The starting design was an 82-residue minibinder set against alpha-amylase from Halogranum amylolyticum.

Target sequence: MSVMDYPLYFTMREKAFDSDGDPSTLDDAGLVALHPRRTVTFVSNHDSPPPENEMLAYAYILTYEGYPRVYSGRIDIDDEAISNLLSIRRTYAAGPALIRHAGSDLYVFERQGNLLVGLNRTQD

Starting binder sequence: MDKVEKAIKKLKEIKKFIKKSPDYIAIPSLEDPDFFLGLKKNKDGTYSVEFLFAYKNGKKIDFPKKVKEEIKEKIKKILEED

Predicted structure:
Amino acid sequence: MSVMDYPLYFTMREKAFDSDGDPSTLDDAGLVALHPRRTVTFVSNHDSPPPENEMLAYAYILTYEGYPRVYSGRIDIDDEAISNLLSIRRTYAAGPALIRHAGSDLYVFERQGNLLVGLNRTQD
Amino acid sequence: MDKVEKAIKKLKEIKKFIKKSPDYIAIPSLEDPDFFLGLKKNKDGTYSVEFLFAYKNGKKIDFPKKVKEEIKEKIKKILEED
């Protein structure tokens, strides 16, 4: 039985991906950290608005563990960024996530040596 | 392209965390425009730019050809430094 990862959603919206967000708060965040094979991750739904940095949140859930969902009410699945993230996920995003760096400006994780993701915040 | 250049400089920091040469490197940015860089590993172990795009206010922006080539060259130099 799969569960919706509302704890991750709130971390992304309130801490990691708002305008002054801190992606290091993703470390151990959400049900996906405990039960990745039973967890549906999401950025928004009809009742739940997205984080301010919506596309970076999608870059995270589409490359991280869990079963991500894209909300078609807000996101065109043929959007270039979404399409490319799905292609990357299909080809490279396998195995456990390994956190390599958890900083406020840079969050780096691997998918078992196949995929390295660097979530980069550049602040003024 | 001050924000893009800052994101590219973070690639040097990300390079420090490569324990084993990955098959793919993805570097999305939080800045407006949202920036996405995808690097695919070639057979010889070097990396090629697979994706390079940005969004501003939810719309994809076009980089002038000159700017795109400058970005690709900077990325190549960073990845070749050792």

The binder's first strand and its flanking loops, from Asp23 to Leu30, formed backbone hydrogen bonds with target Asn114, Leu116, Gly118 and Asn120. The binder's first helix lay across the target's sheet at Arg100, His101, Leu106 and Val108, while aromatic side chains from its second and third strands met the target helix running from Glu80 to Ile88. All structures and outcomes described here were computed, and none was confirmed by experiment. Each round made substitutions in the parent, the best binder design up to that point.

## Round 1: Ile25Thr/Leu30Gln/Phe51Glu

Three hydrophobic residues became polar. Ile25 had rested on target Leu116, Leu30 on target Phe17, Asn53, Leu56 and Arg121, and Phe51 on target Asn84 and Ile88. The combination was predicted to be highly detrimental to binding and was discarded. The variant could not be placed reliably on the target. Loss of nonpolar packing was a plausible cause, although no single substitution could be blamed.

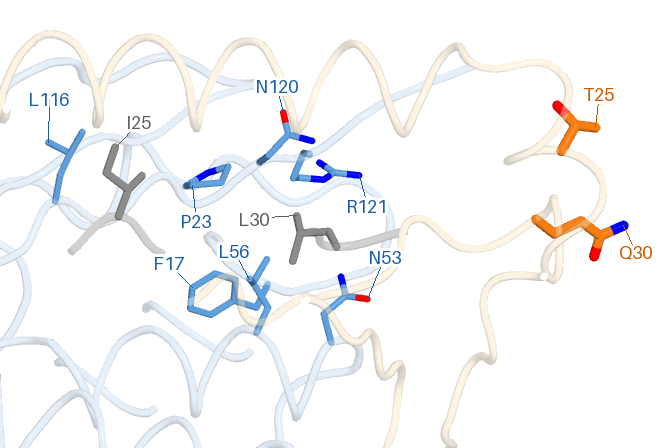
Leu30Gln and Ile25Thr overlaid on the parent's pose, with old side chains gray, new ones orange, and target residues, including Phe17, Leu56, Leu116 and Arg121, blue. Dashes in these pictures mark polar contacts in a single prediction; the text follows the consensus of the predictions, so the two can differ.

## Round 2: Phe17His

Binder Phe17, in the first helix, lay against target Arg100, His101 and Val108. Histidine was a predicted improvement, and the variant became the parent. The new ring kept those contacts and added a hydrogen bond to the Arg100 backbone, while binder Glu13 reached target Leu106. A ring able to both pack and hydrogen-bond may have suited this partly polar patch.

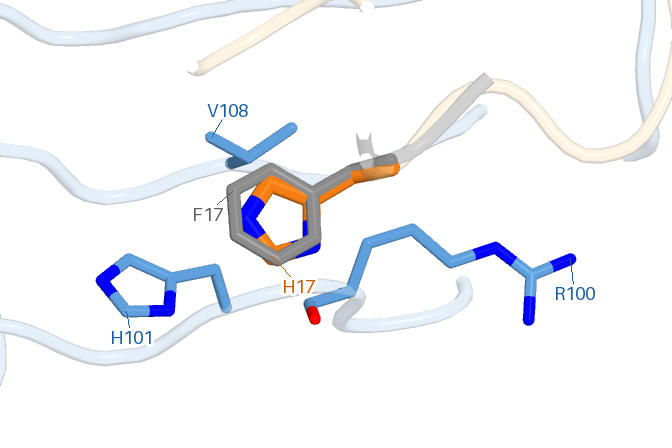
Phe17His beside target Arg100, His101 and Val108.

## Round 3: Ala7Phe

Ala7, in the same helix, only grazed target Asn120. Predicted affinity stayed about level, and the parent was kept. Phenylalanine made equally little contact, suggesting that its bulk found no pocket to fill. A new salt bridge from binder Lys10 to target Asp105 brought no evident advantage.

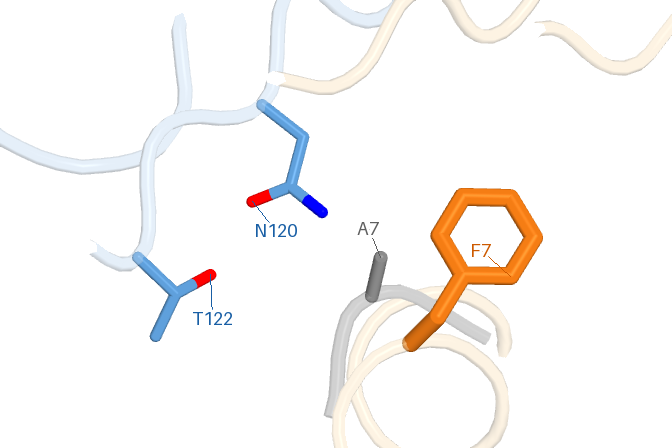
Ala7Phe near target Asn120 and Thr122.

## Round 4: Glu31Ser

Glu31, in the loop after the first strand, touched target Thr122. Serine was predicted to make a tighter binder and was carried forward. It had no persistent target contact. Elsewhere, binder Phe36 gained contact with target Met55, and binder Tyr55 lost a hydrogen bond to the backbone of target Ala81. Removing a negative charge near target Asp124 may have helped, but the contacts gave no clear explanation.

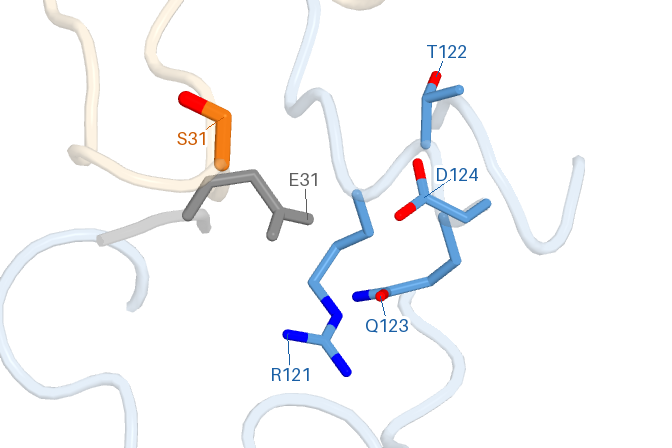
Glu31Ser with target Arg121, Thr122, Gln123 and Asp124.

## Round 5: Lys3Leu/Pro28Leu/Lys40Gln

Lys3, in the first helix, formed a salt bridge with target Asp124. Pro28, in the first strand, nestled among target Leu56, Ala59 and Leu119, and Lys40, in the second, brushed target Tyr92. The set was computed to be very harmful to binding and was dropped.

Gln40 hydrogen-bonded to Tyr92, but Leu3 made no lasting contact, and Leu28 lost both the proline's packing and its backbone hydrogen bond with target Asn120. The site perhaps needed proline's compact ring, though this effect could not be separated from the others.

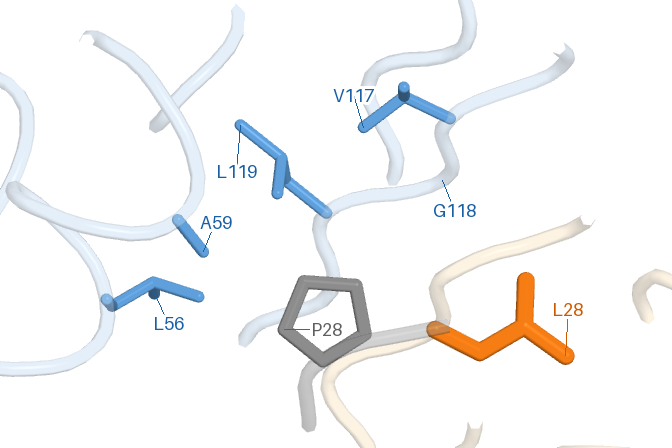
Pro28Leu with target Leu56, Ala59, Val117, Gly118 and Leu119.

## Round 6: Lys3Glu

Besides pairing with target Asp124, Lys3 touched target Thr122 and Gln123 and hydrogen-bonded through its backbone to target Asn120. Reversing its charge was a predicted setback, so lysine stayed. Glutamate kept only a marginal contact with Thr122, probably because attraction to Asp124 had turned into repulsion.

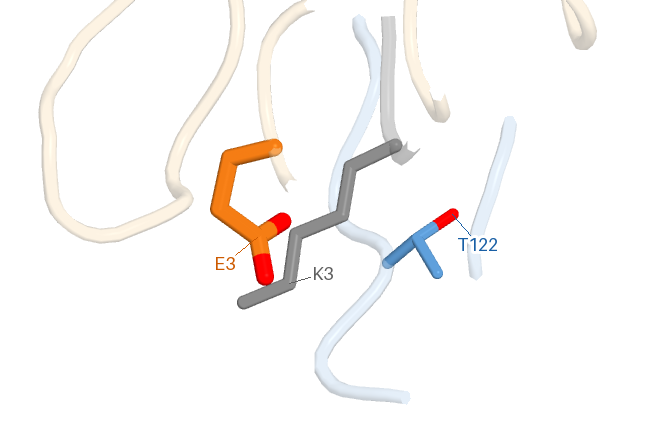
Lys3Glu near target Thr122, with the parent overlaid on the new pose.

## Round 7: Ser29Tyr

Ser29, at the end of the first strand, sat against target Asn120 and hydrogen-bonded to it. Modelled affinity fell sharply with tyrosine, and the parent was retained. Tyr29 still touched Asn120, but the hydrogen bond was gone. Both residues carry a hydroxyl, but tyrosine presumably held it too far from the backbone to serve the same role.

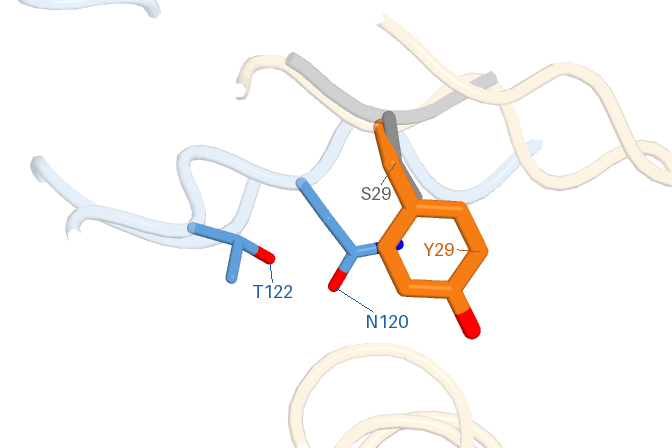
Ser29Tyr beside target Asn120 and Thr122.

## Round 8: Ser29Gln

The same serine, with its hydrogen bond to target Asn120, was next exchanged for glutamine. This was predicted to give a looser binder and was not kept. Again the contact survived without the hydrogen bond, and binder Phe36 left target Met55. Together, the two variants suggested that the position needed a short side chain as well as a polar one.

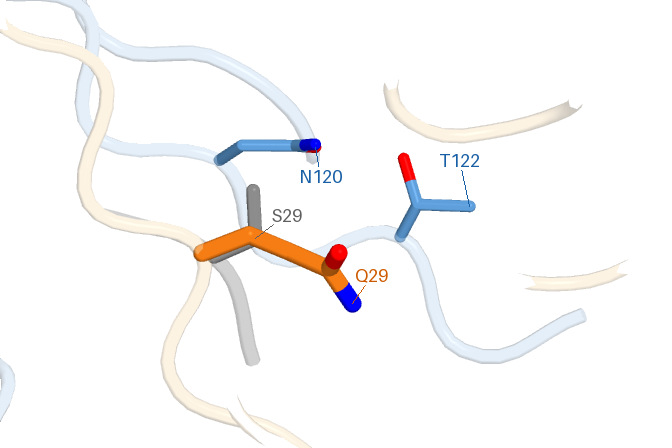
Ser29Gln beside target Asn120 and Thr122.

## Round 9: Tyr55Phe

Tyr55, in the third strand, leaned on target Ala81. Removing its hydroxyl was predicted to be roughly neutral for binding, and the parent stood. Phenylalanine contacted both Ala81 and target Met55, which implied that the ring supplied most of what this position contributed.

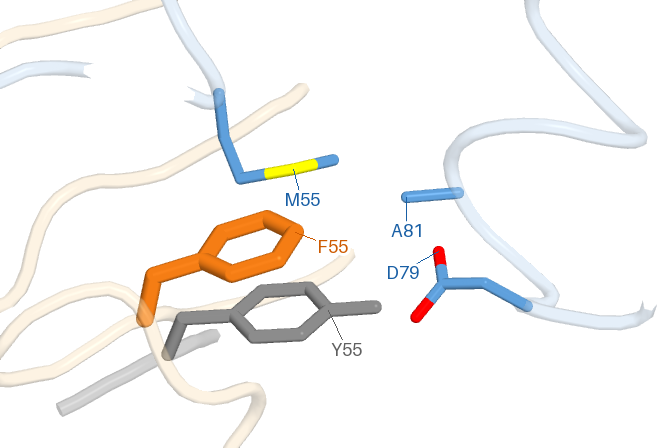
Tyr55Phe with target Met55, Asp79 and Ala81.

## Round 10: Val4Gly/Lys6Arg/Leu11Ala

All three sites lay in the first helix. Val4 skimmed target Asn120, Lys6 touched target Thr122, and Leu11 packed against target Val108 and Gly118. The combination was a large predicted setback and was rejected. Gly4 and Ala11 had no stable target contacts, and Arg6 only just reached target Gln123 and Asp124. Lost hydrophobic bulk and glycine's tendency to destabilize helices could both have contributed.

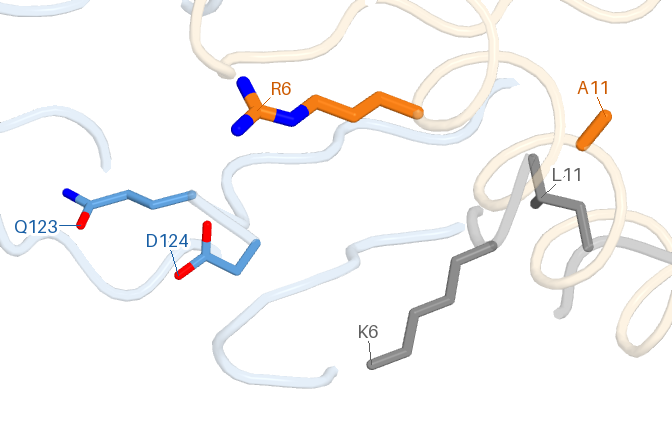
Lys6Arg and Leu11Ala with target Gln123 and Asp124, the parent overlaid on the new pose.

## Round 11: Ile25Arg

Ile25, in the first strand, made only light contact with target Leu116 in this parent. With arginine, predicted affinity dropped steeply, so isoleucine remained. No dependable bound arrangement emerged. A long, charged side chain may have been hard to accommodate beside a leucine where the two chains paired, so light contact was a poor guide to tolerance.

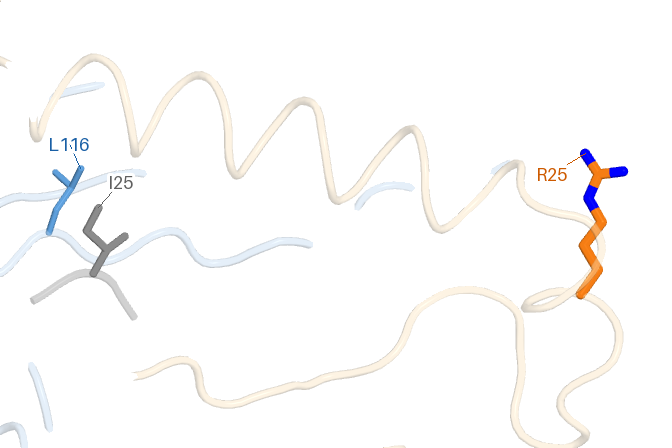
Ile25Arg near target Leu116, overlaid on the parent's pose.

## Round 12: Leu11Ile

Leu11, which lay on target Val108 and Gly118, was replaced by its isomer. The change was expected to loosen binding, and the parent was kept. Ile11 made no consistent target contact, and binder Phe53 parted from target Asn84. Shape was the likely cause, since isoleucine branches closer to the backbone and may not have reached the same surface.

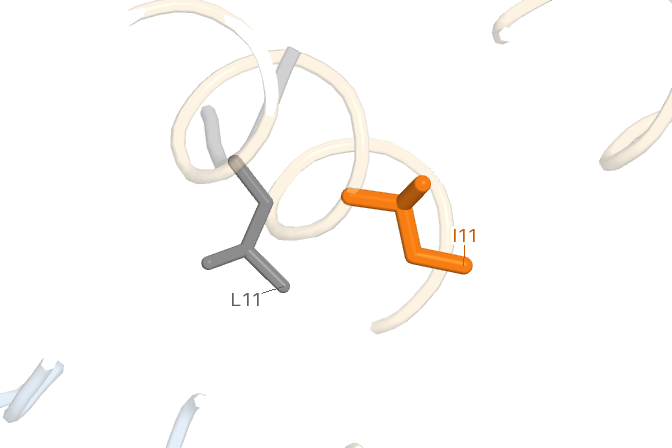
Leu11Ile with the parent overlaid on the new pose and no target residue close enough to draw.

## Round 13: Ala7Asp

In this parent, Ala7 rested against target Asn120. Aspartate was computed to be about neutral for binding and was not adopted. It kept that contact and formed hydrogen bonds to target Asn120 and Thr122. These may only have repaid the cost of stripping water from a carboxylate.

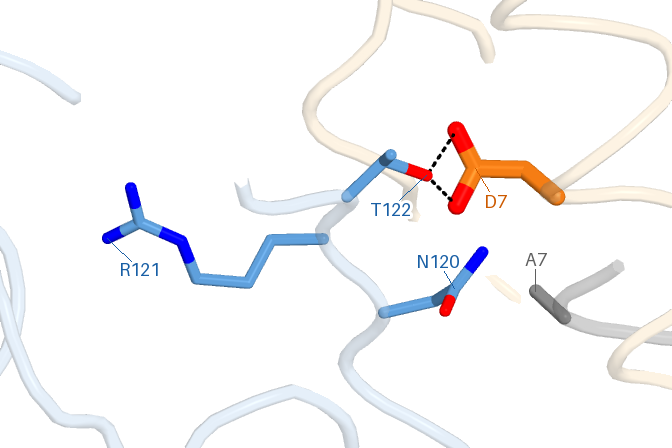
Ala7Asp with target Asn120, Arg121 and Thr122, the parent overlaid on the new pose.

## Round 14: Asp23Tyr/Tyr24Val/Lys40Met

Asp23 touched target Tyr92 and paired with the backbone of target Asn114. Tyr24, opening the first strand, packed against target Ile88, Tyr92 and Leu115, while Lys40 scarcely met Tyr92. The variant was a major predicted setback and was set aside.

The binder shifted. Tyr23 took over the site of the former Tyr24, Val24 moved onto target Leu116, and binder Ala26 lost its backbone bond to that leucine. This suggested that the site favored an aromatic ring, and that moving the ring by one residue had pulled the strand out of register.

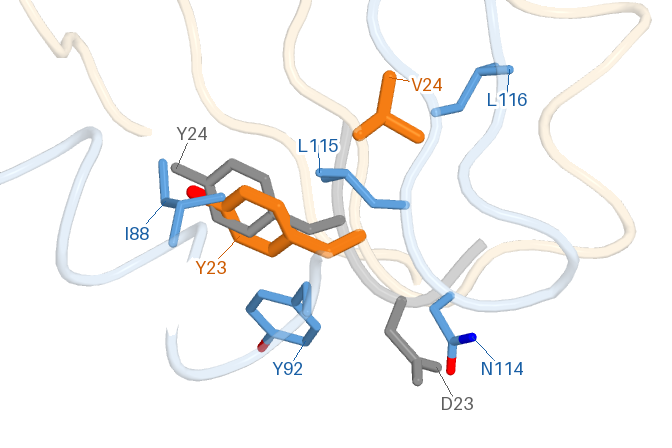
Asp23Tyr and Tyr24Val with target Ile88, Tyr92, Asn114, Leu115 and Leu116.

## Round 15: Ala7Ser

Ala7, still against target Asn120, was changed to serine. Computed affinity hardly moved, and alanine was retained. Ser7 hydrogen-bonded to target Asn120 and Thr122. As with aspartate, the new bonds probably replaced similar ones to water, leaving little net gain.

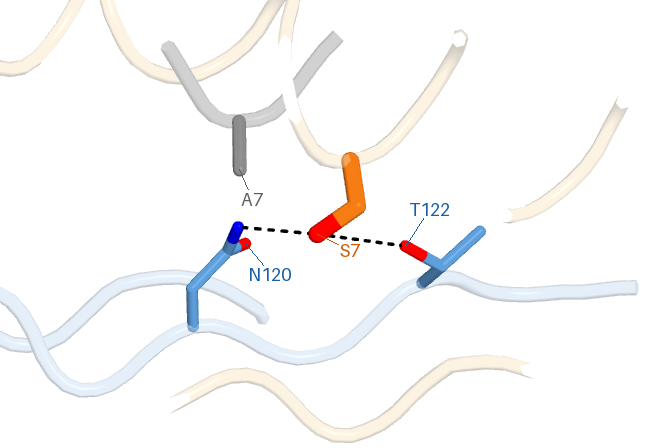
Ala7Ser near target Asn120 and Thr122, with the parent overlaid on the new pose.

## Round 16: His17Phe/Phe36Leu/Phe51Leu

By now His17 made only glancing contact with target Arg100. Phe36, in the second strand, touched target Met55, Ala81 and Leu85, and Phe51, in the third, touched target Asn84 and Ile88. Together the substitutions were predicted to tighten binding, and the variant became the parent.

The restored Phe17 covered target Arg100, His101, Val108 and Leu116. Leu36 kept only Leu85 and Leu51 only Asn84, but binder Gly58 gained a backbone hydrogen bond with target Asp78. The smaller leucines may have let the binder settle differently against the target helix. No substitution could be credited alone, particularly as histidine had been favored over phenylalanine in round 2.

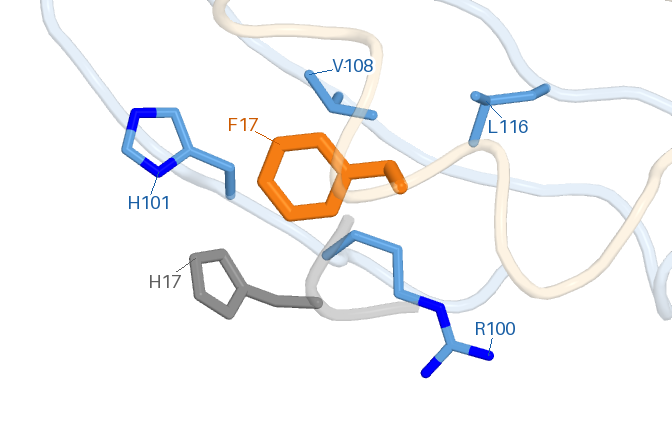
His17Phe with target Arg100, His101, Val108 and Leu116, the earlier binder overlaid on the new pose.

## Round 17: Asp23Ser/Tyr24Met/Pro28Leu

Asp23 and Tyr24 held one end of the paired strand against target Tyr92, and Pro28 held the other among target Leu56, Ala59 and Leu119. The set was predicted to be strongly detrimental to binding and was discarded. The binder slid, bringing Ser23 into a hydrogen bond with target Glu110. Met24 kept only a backbone bond to target Asn114, and Leu28 merely grazed target Gly118. As in rounds 5 and 14, losing the strand's side-chain anchors was a likely cause.

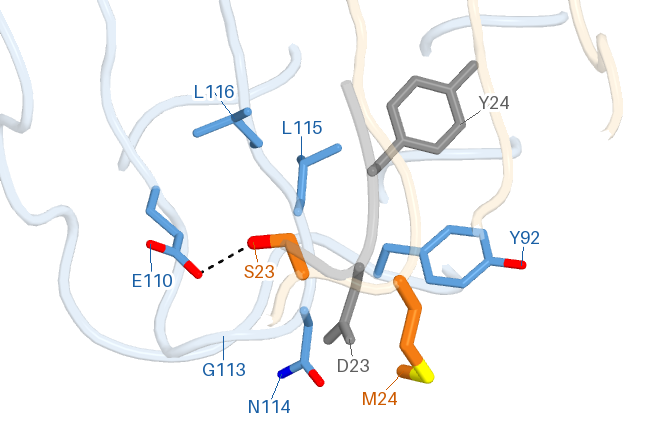
Asp23Ser and Tyr24Met with target Tyr92, Glu110 and Gly113 through Leu116, the parent overlaid on the new pose.

## Round 18: Ala7Arg/Phe17Leu/Lys40Leu

The Ala7 backbone hydrogen-bonded to target Asn120, Phe17 lay across target Arg100, His101, Val108 and Leu116, and Lys40 lightly touched target Tyr92. The prediction was a severe setback, and the parent stood. The variant had no reliable placement, so contacts could not explain the result. Loss of the ring at position 17 was one possibility, but none of these substitutions had been tested alone.

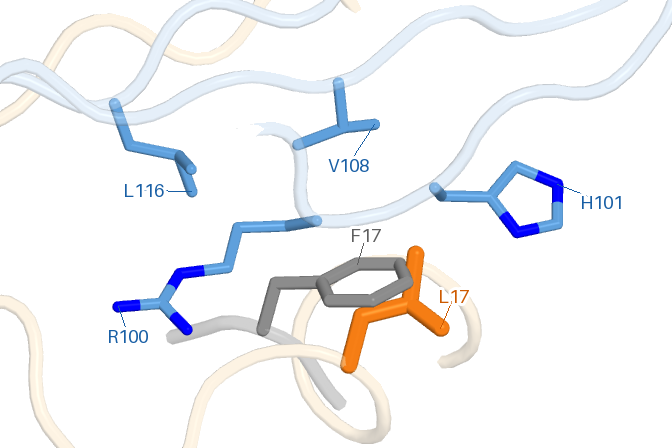
Phe17Leu with target Arg100, His101, Val108 and Leu116.

## The resulting design

The best design came from round 16 and was predicted to bind far better than the start. It carried Glu31Ser/Phe36Leu/Phe51Leu, position 17 having returned to phenylalanine.

Final binder sequence: MDKVEKAIKKLKEIKKFIKKSPDYIAIPSLSDPDFLLGLKKNKDGTYSVELLFAYKNGKKIDFPKKVKEEIKEKIKKILEED

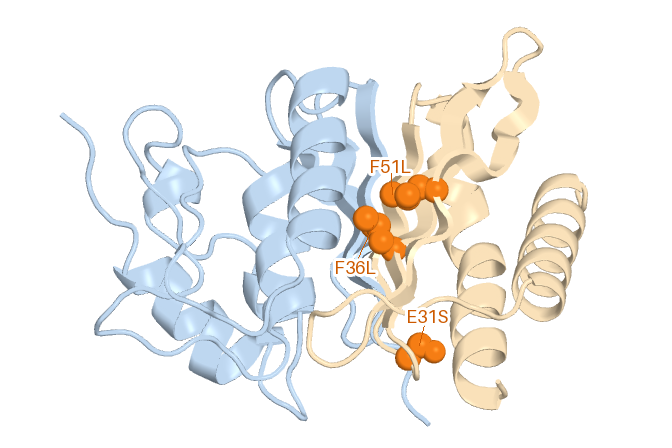
The final complex, with the target pale blue, the binder pale orange, and side chains that differ from the start as orange spheres.

The predictions favored a binder strand paired in register with target Asn114 through Asn120. Along it they favored aromatic Tyr24 against target Ile88 and Tyr92, hydrophobic Ile25, compact Pro28 and nonpolar Leu30 near target Leu56, and short Ser29 hydrogen-bonded to target Asn120. The evidence for positions 24, 28 and 30 came only from combined substitutions.

On the binder helix, the predictions favored a positive charge at position 3 facing target Asp124, leucine at 11, and a ring at 17, where the choice of histidine or phenylalanine may have depended on context. Serine was preferred to glutamate at loop position 31, and leucines at 36 and 51 sufficed against the target helix. Added hydrogen bonds at position 7 and the hydroxyl at 55 made little difference. The changes predicted to be worth avoiding were an acid at 3, isoleucine at 11, arginine at 25, longer side chains at 29, and combinations that removed the strand's anchors or shifted its register.